# Editing a helical minibinder against a hemerythrin-like protein

The binder covers a mostly helical surface of a hemerythrin-like domain-containing protein from Bacillaceae, where nonpolar side chains lie among charged and polar ones. All structures and binding effects described here are computational predictions, with no experimental measurement behind them.

Target sequence: MKRHEALNPLSHHHHHALVLALDMKRVGTSNEKKTYKQVLRDLINFWEQDGRNHFKDEEDILIPLYMNYAEEVEEEMIKKLLYQHAQFRSILMEIRNDTETKAELMQRLGELLDEHVRLEEREFFPIVEKTVPENYLYQANGQFHRDSYSGY

Starting binder sequence: DKIFKFLDRILAQLKLLKFRLKAMEKKGKGSKITKKYLKIIDELIDFIEDLIKFYRFIKKIKR

The binder's first helix lies across target residues from E59 to Q87, while its second helix and tail meet the stretch from S90 to E100. Each mutant is built on, and compared with, the working design, meaning the best design so far. Edits always refer to the binder, and target residues are marked as such.

## D8E+K53V

D8, in the first helix, rests against target Y83, A86 and Q87, and K53, in the second, against target M93. Computed against the starting binder, the pair is strongly positive for binding, and this mutant becomes the working design.

E8 keeps its neighbours and adds a hydrogen bond to target S90. V53 still meets target M93, plausibly a better partner for valine than for a charged lysine. Either edit could account for the gain.

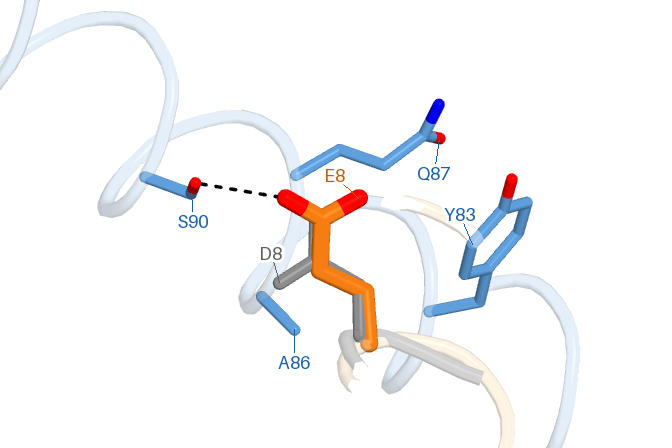
D8E beside target Y83, A86, Q87 and S90, with the old side chain in gray, the new one in orange and target residues in blue. Here and below, any dashes link polar atoms that lie close in one sampled model; the text goes by what most predictions agree on, which may be fewer bonds.

## K5L+L11M+K15R+R56S

K5 lies near target R108, and L11 grazes target A86. K15 forms a salt bridge with target E59 and touches target L82, close to target R89. R56 hydrogen-bonds to target S90, lies against target M93 and pairs with target E94. As a result of these edits, predicted affinity decreases sharply, and the mutant is dropped.

No reliable bound arrangement emerges, so neither new contacts nor a single cause can be identified.

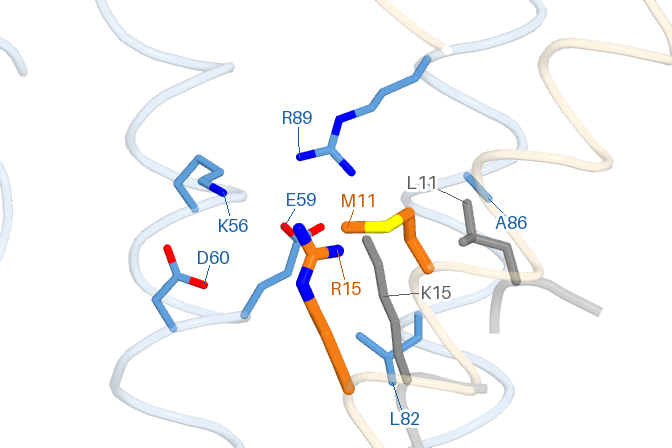
K15R and L11M near target E59, L82, A86 and R89.

## R56V+R63Q

R56 engages target S90, M93 and E94, whereas R63, at the binder's end, has no lasting partner. Assessed against the target, the mutant shows a predicted gain in affinity and becomes the working design.

V56 retains only the contact with target M93, while Q63 hydrogen-bonds to target D98 and K102. Arginine's polar bonds at position 56 are evidently dispensable in this combination. Neutral glutamine may suit a loop bearing both charges, since it can donate and accept hydrogen bonds.

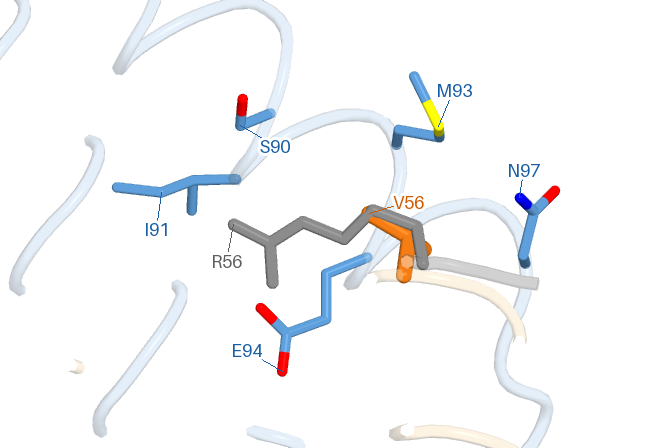
R56V near target S90, M93, E94 and N97.

## K15I+K60T

K15 pairs with target E59, and K60 lies against target N97, hydrogen-bonding to its backbone. If these edits are made, modelled binding goes down steeply, so the working design stays.

The complex cannot be modelled with confidence. Isoleucine cannot supply lysine's salt bridge, but the shorter side chain at position 60 may also matter.

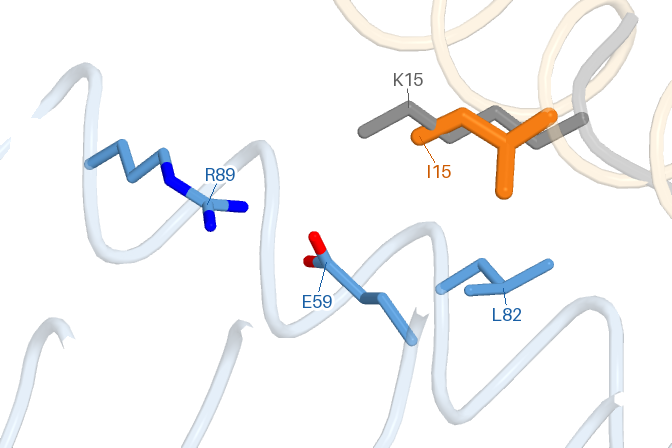
K15I near target E59, L82 and R89.

## K5R+A23G

K5 only brushes target Y83, and A23 does the same at target M67 and N68. When introduced together, the edits impair predicted binding and are not kept.

R5 reaches target Q87 but sits near the like-charged target R108. G23 loses its contact, and binder K26 leaves target N68. Charge repulsion and glycine's tendency to loosen helices are both plausible costs, despite a new salt bridge from binder D1 to target R108.

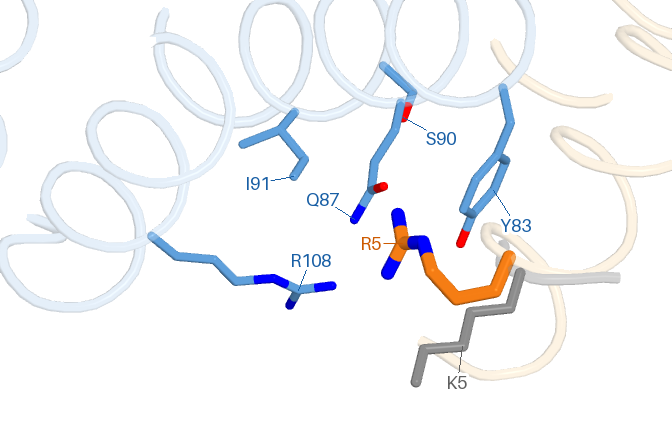
K5R near target Y83, Q87 and R108.

## K15Y+V53K

K15 touches target L82 alongside its salt bridge to target E59, and V53 sits on target M93. Computed against the working design, the outcome is strongly negative for binding, and the mutant is discarded.

Y15 keeps target L82 but loses the salt bridge, while K53 restores a charge beside target M93. Every replacement of K15 has accompanied a large predicted loss, which suggests a preference for lysine, though none is tested alone.

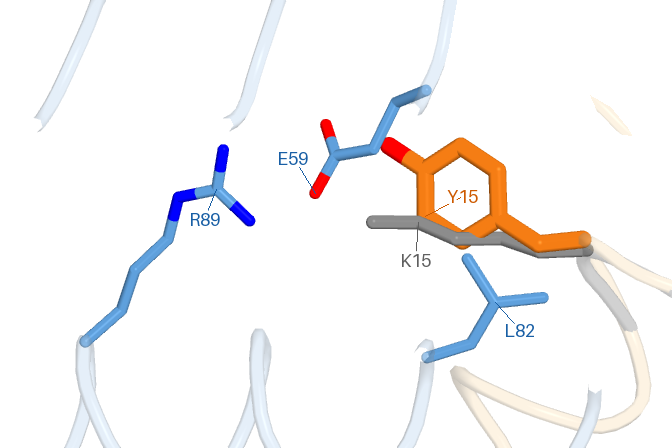
K15Y near target E59, L82 and R89.

## A23T+V53P

A23 lightly touches target M67 and N68, and V53 contacts target M93. With these edits, predicted affinity decreases greatly, and the working design is unchanged.

Both new residues keep the same partners, although binder Q63 loses its hydrogen bond to target D98 and other contacts shift. Proline lacks the backbone hydrogen that a helix needs, so strain in the second helix is a likely cause, with T23 possibly contributing.

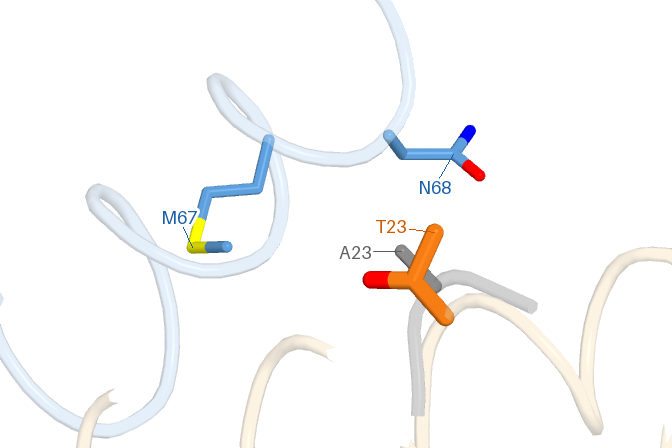
A23T beside target M67 and N68.

## R9K+L16F+F19I+Q63N

R9 rests on target Y83, and L16 on target M67, I78 and K79. F19 spans target E59, I63, P64, M67 and L82, while Q63 hydrogen-bonds to target D98 and K102. The mutant shows essentially no change in computed affinity and is not adopted.

K9 keeps its partner, and F16 extends to target V73 and E75. However, I19 gives up target E59 and L82, and the shorter N63 loses both hydrogen bonds. Gains and losses may cancel.

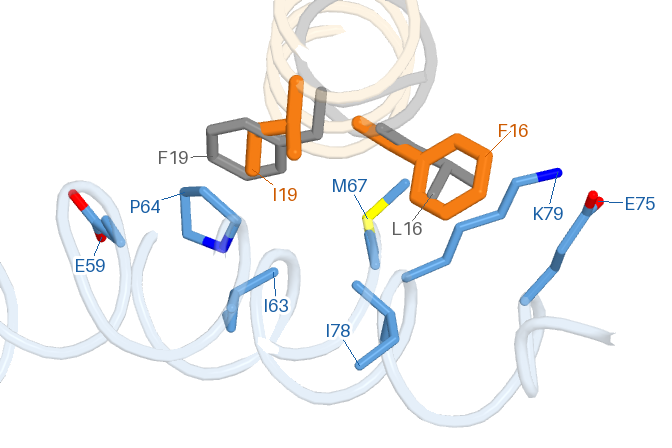
L16F and F19I among target E59, I63, P64, M67, E75, I78 and K79.

## L16M+K27A

L16 nestles among target M67, I78 and K79, and K27 leans on target N68. If both edits are made, binding is predicted to go down markedly, so neither is retained.

M16 keeps leucine's partners and adds target E75, whereas A27 loses touch with the target. The missing contact or methionine's flexibility could be costly, but the contacts do not explain so large a drop.

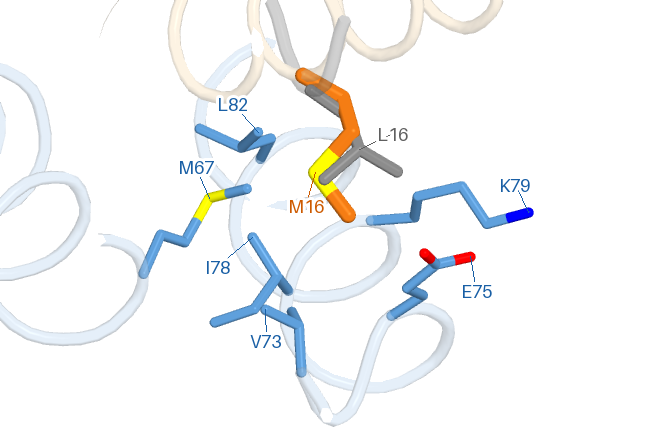
L16M among target M67, V73, E75, I78, K79 and L82.

## K5D+L16F

K5 makes only glancing contact with target Y83, and L16 occupies the patch formed by target M67, I78 and K79. Introduced into the binder, the pair improves predicted binding and enters the working design.

D5 hydrogen-bonds to target Y83 and removes a positive charge from the vicinity of target R108. F16 again reaches target V73 and E75, its rigid ring perhaps filling the patch more fully. F16 also appeared in a neutral mutant, so its own share is uncertain.

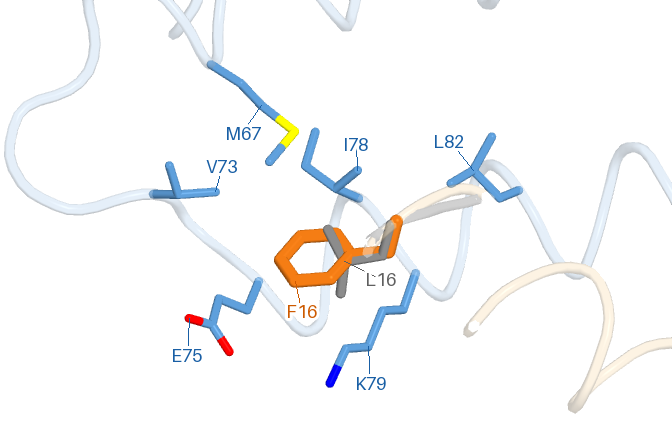
L16F among target M67, V73, E75, I78, K79 and L82.

## E8D+K60I

E8 contacts target Y83, A86 and Q87 and hydrogen-bonds to target S90. K60 hydrogen-bonds to the backbone of target N97. Computed against the working design, the outcome is positive for binding, and both edits are carried forward.

D8 preserves all of these position 8 contacts, so the bond to target S90 does not require glutamate. I60 trades a hydrogen bond for packing against target N97 and D98, and binder V56 now reaches target E94. Closer packing of the second helix may explain the gain.

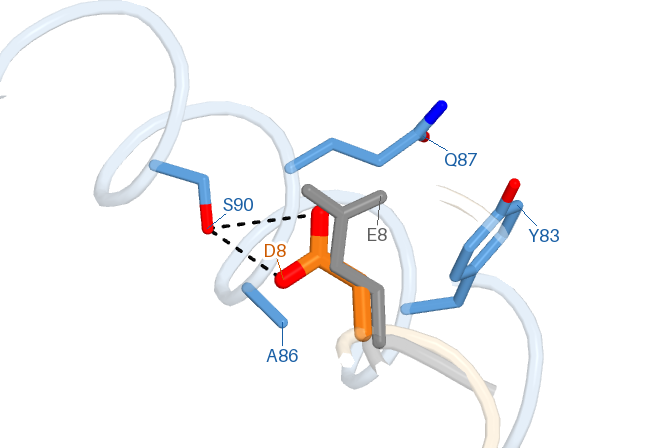
E8D beside target Y83, A86, Q87 and S90.

## F4I+F19I+A23I+F47M

F4 touches target S90, F19 spans target E59, I63, P64, M67 and L82, and A23 meets target M67. F47 has no stable target contact. As a result of the four edits, predicted affinity increases, and the mutant becomes the working design.

I4 scarcely reaches the target, and M47 stays clear. I19 retains only target P64 and M67, while I23, one helical turn along, covers target M67 and N68. Binder R9 and K27 gain hydrogen bonds to target Y83 and the target N68 backbone, respectively. Redistributing nonpolar bulk may seat the helix better, though no edit is isolated.

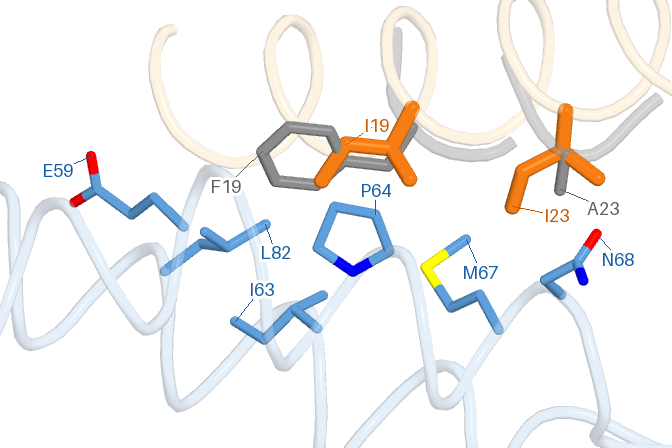
F19I and A23I near target E59, I63, P64, M67, N68 and L82.

## I3T+D8E

I3 has no persistent partner, and D8 contacts target Y83, A86, Q87 and S90. This mutant shows no appreciable change in modelled affinity and is set aside.

T3 remains unengaged, and E8 reproduces aspartate's contacts. Binder K15 loses its salt bridge to target E59, while binder Q13 gains a hydrogen bond to target K79 and binder F16 regains target V73. The salt bridge alone therefore may not explain the apparent preference for K15.

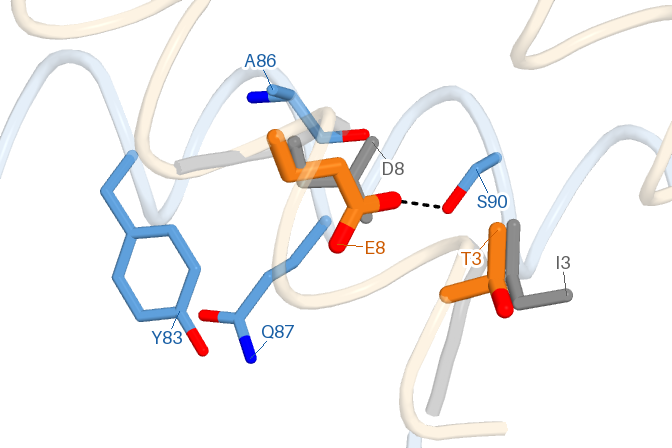
D8E and I3T, shown with target Y83, A86, Q87 and S90.

## S31V+I40E

Neither S31, in the connecting loop, nor I40, in the second helix, is in steady contact with the target. If both are replaced, predicted binding stays put, as does the working design.

The new side chains also stay off the interface, which probably explains the tolerance.

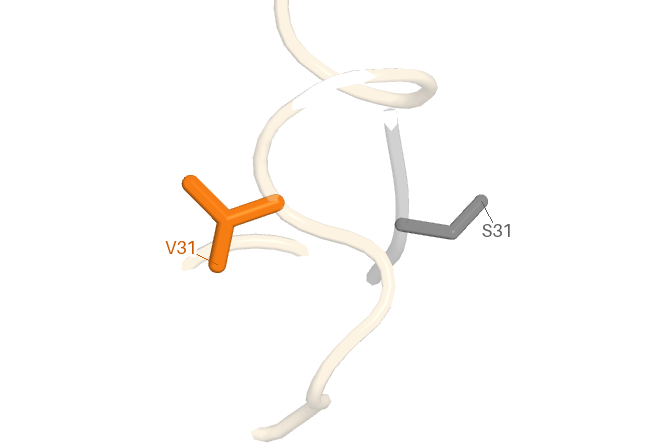
S31V, with no target residue close enough to be drawn.

## D8E+F54I

D8 lies against target Y83, A86 and Q87 and bonds to target S90, while F54 has no regular target partner. Together the edits have little effect on predicted binding and are not carried forward.

I54 makes no lasting contact, and the interface shifts just as it does with I3T+D8E. Either acid seems to serve at position 8.

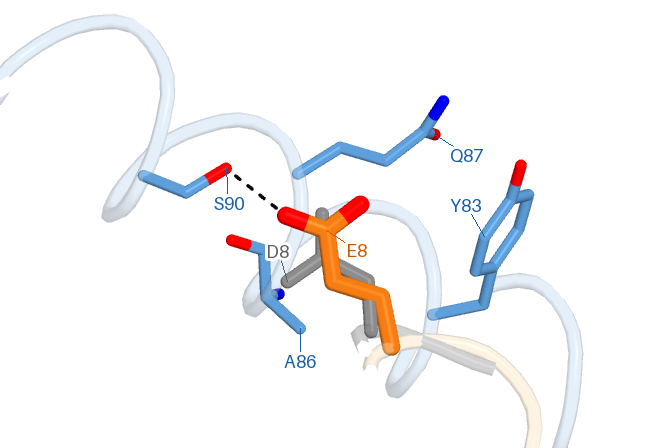
D8E near target Y83, A86, Q87 and S90.

## V56H+F57V

V56 sits against target M93 and E94, and F57 against target N97. Computed against the working design, the outcome is negative for binding, and the mutant is rejected.

H56 adds a hydrogen bond to the backbone of target S90, but V57 loses its contact. Binder K59 and I60 no longer pack against target E94, and I60 also leaves target D98. The extra bond apparently cannot offset looser packing, which either edit could cause.

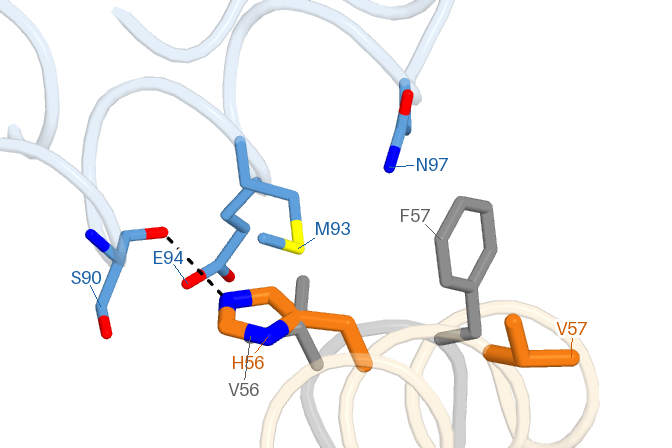
V56H and F57V near target S90, M93, E94 and N97.

## The final design

The best design overall is the one reached with F4I+F19I+A23I+F47M. Relative to the start, it carries F4I+K5D+L16F+F19I+A23I+F47M+K53V+R56V+K60I+R63Q. Its interface is modelled with confidence, and its predicted binding is far better.

Final binder sequence: DKIIDFLDRILAQLKFLKIRLKIMEKKGKGSKITKKYLKIIDELIDMIEDLIVFYVFIKIIKQ

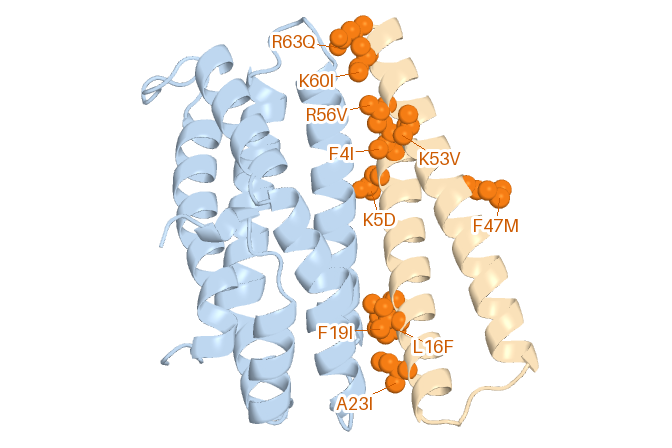
The whole final complex, with the target in pale blue, the binder in pale orange and side chains that differ from the start as orange spheres.

## What the target wants from a binder

Along the first helix, the predictions favor nonpolar side chains around target M67: phenylalanine at binder position 16 and isoleucine at 19 and 23. Polar residues flank them, with binder D5 and R9 bonding to target Y83, either acid at position 8 bonding to target S90, and binder K15, R20 and K27 meeting target E59, E75 and N68, respectively.

Along the second helix, they favor valine at binder positions 53 and 56 over target M93, with F57 and I60 against target N97. Binder K59 pairs with target E94, and glutamine at position 63 links target D98 and K102.

Because the edits come in groups, these preferences are inferences. The predictions argue against replacing binder K15, placing glycine or proline in the contacting helices, putting arginine near target R108, and trimming binder K27 or F57.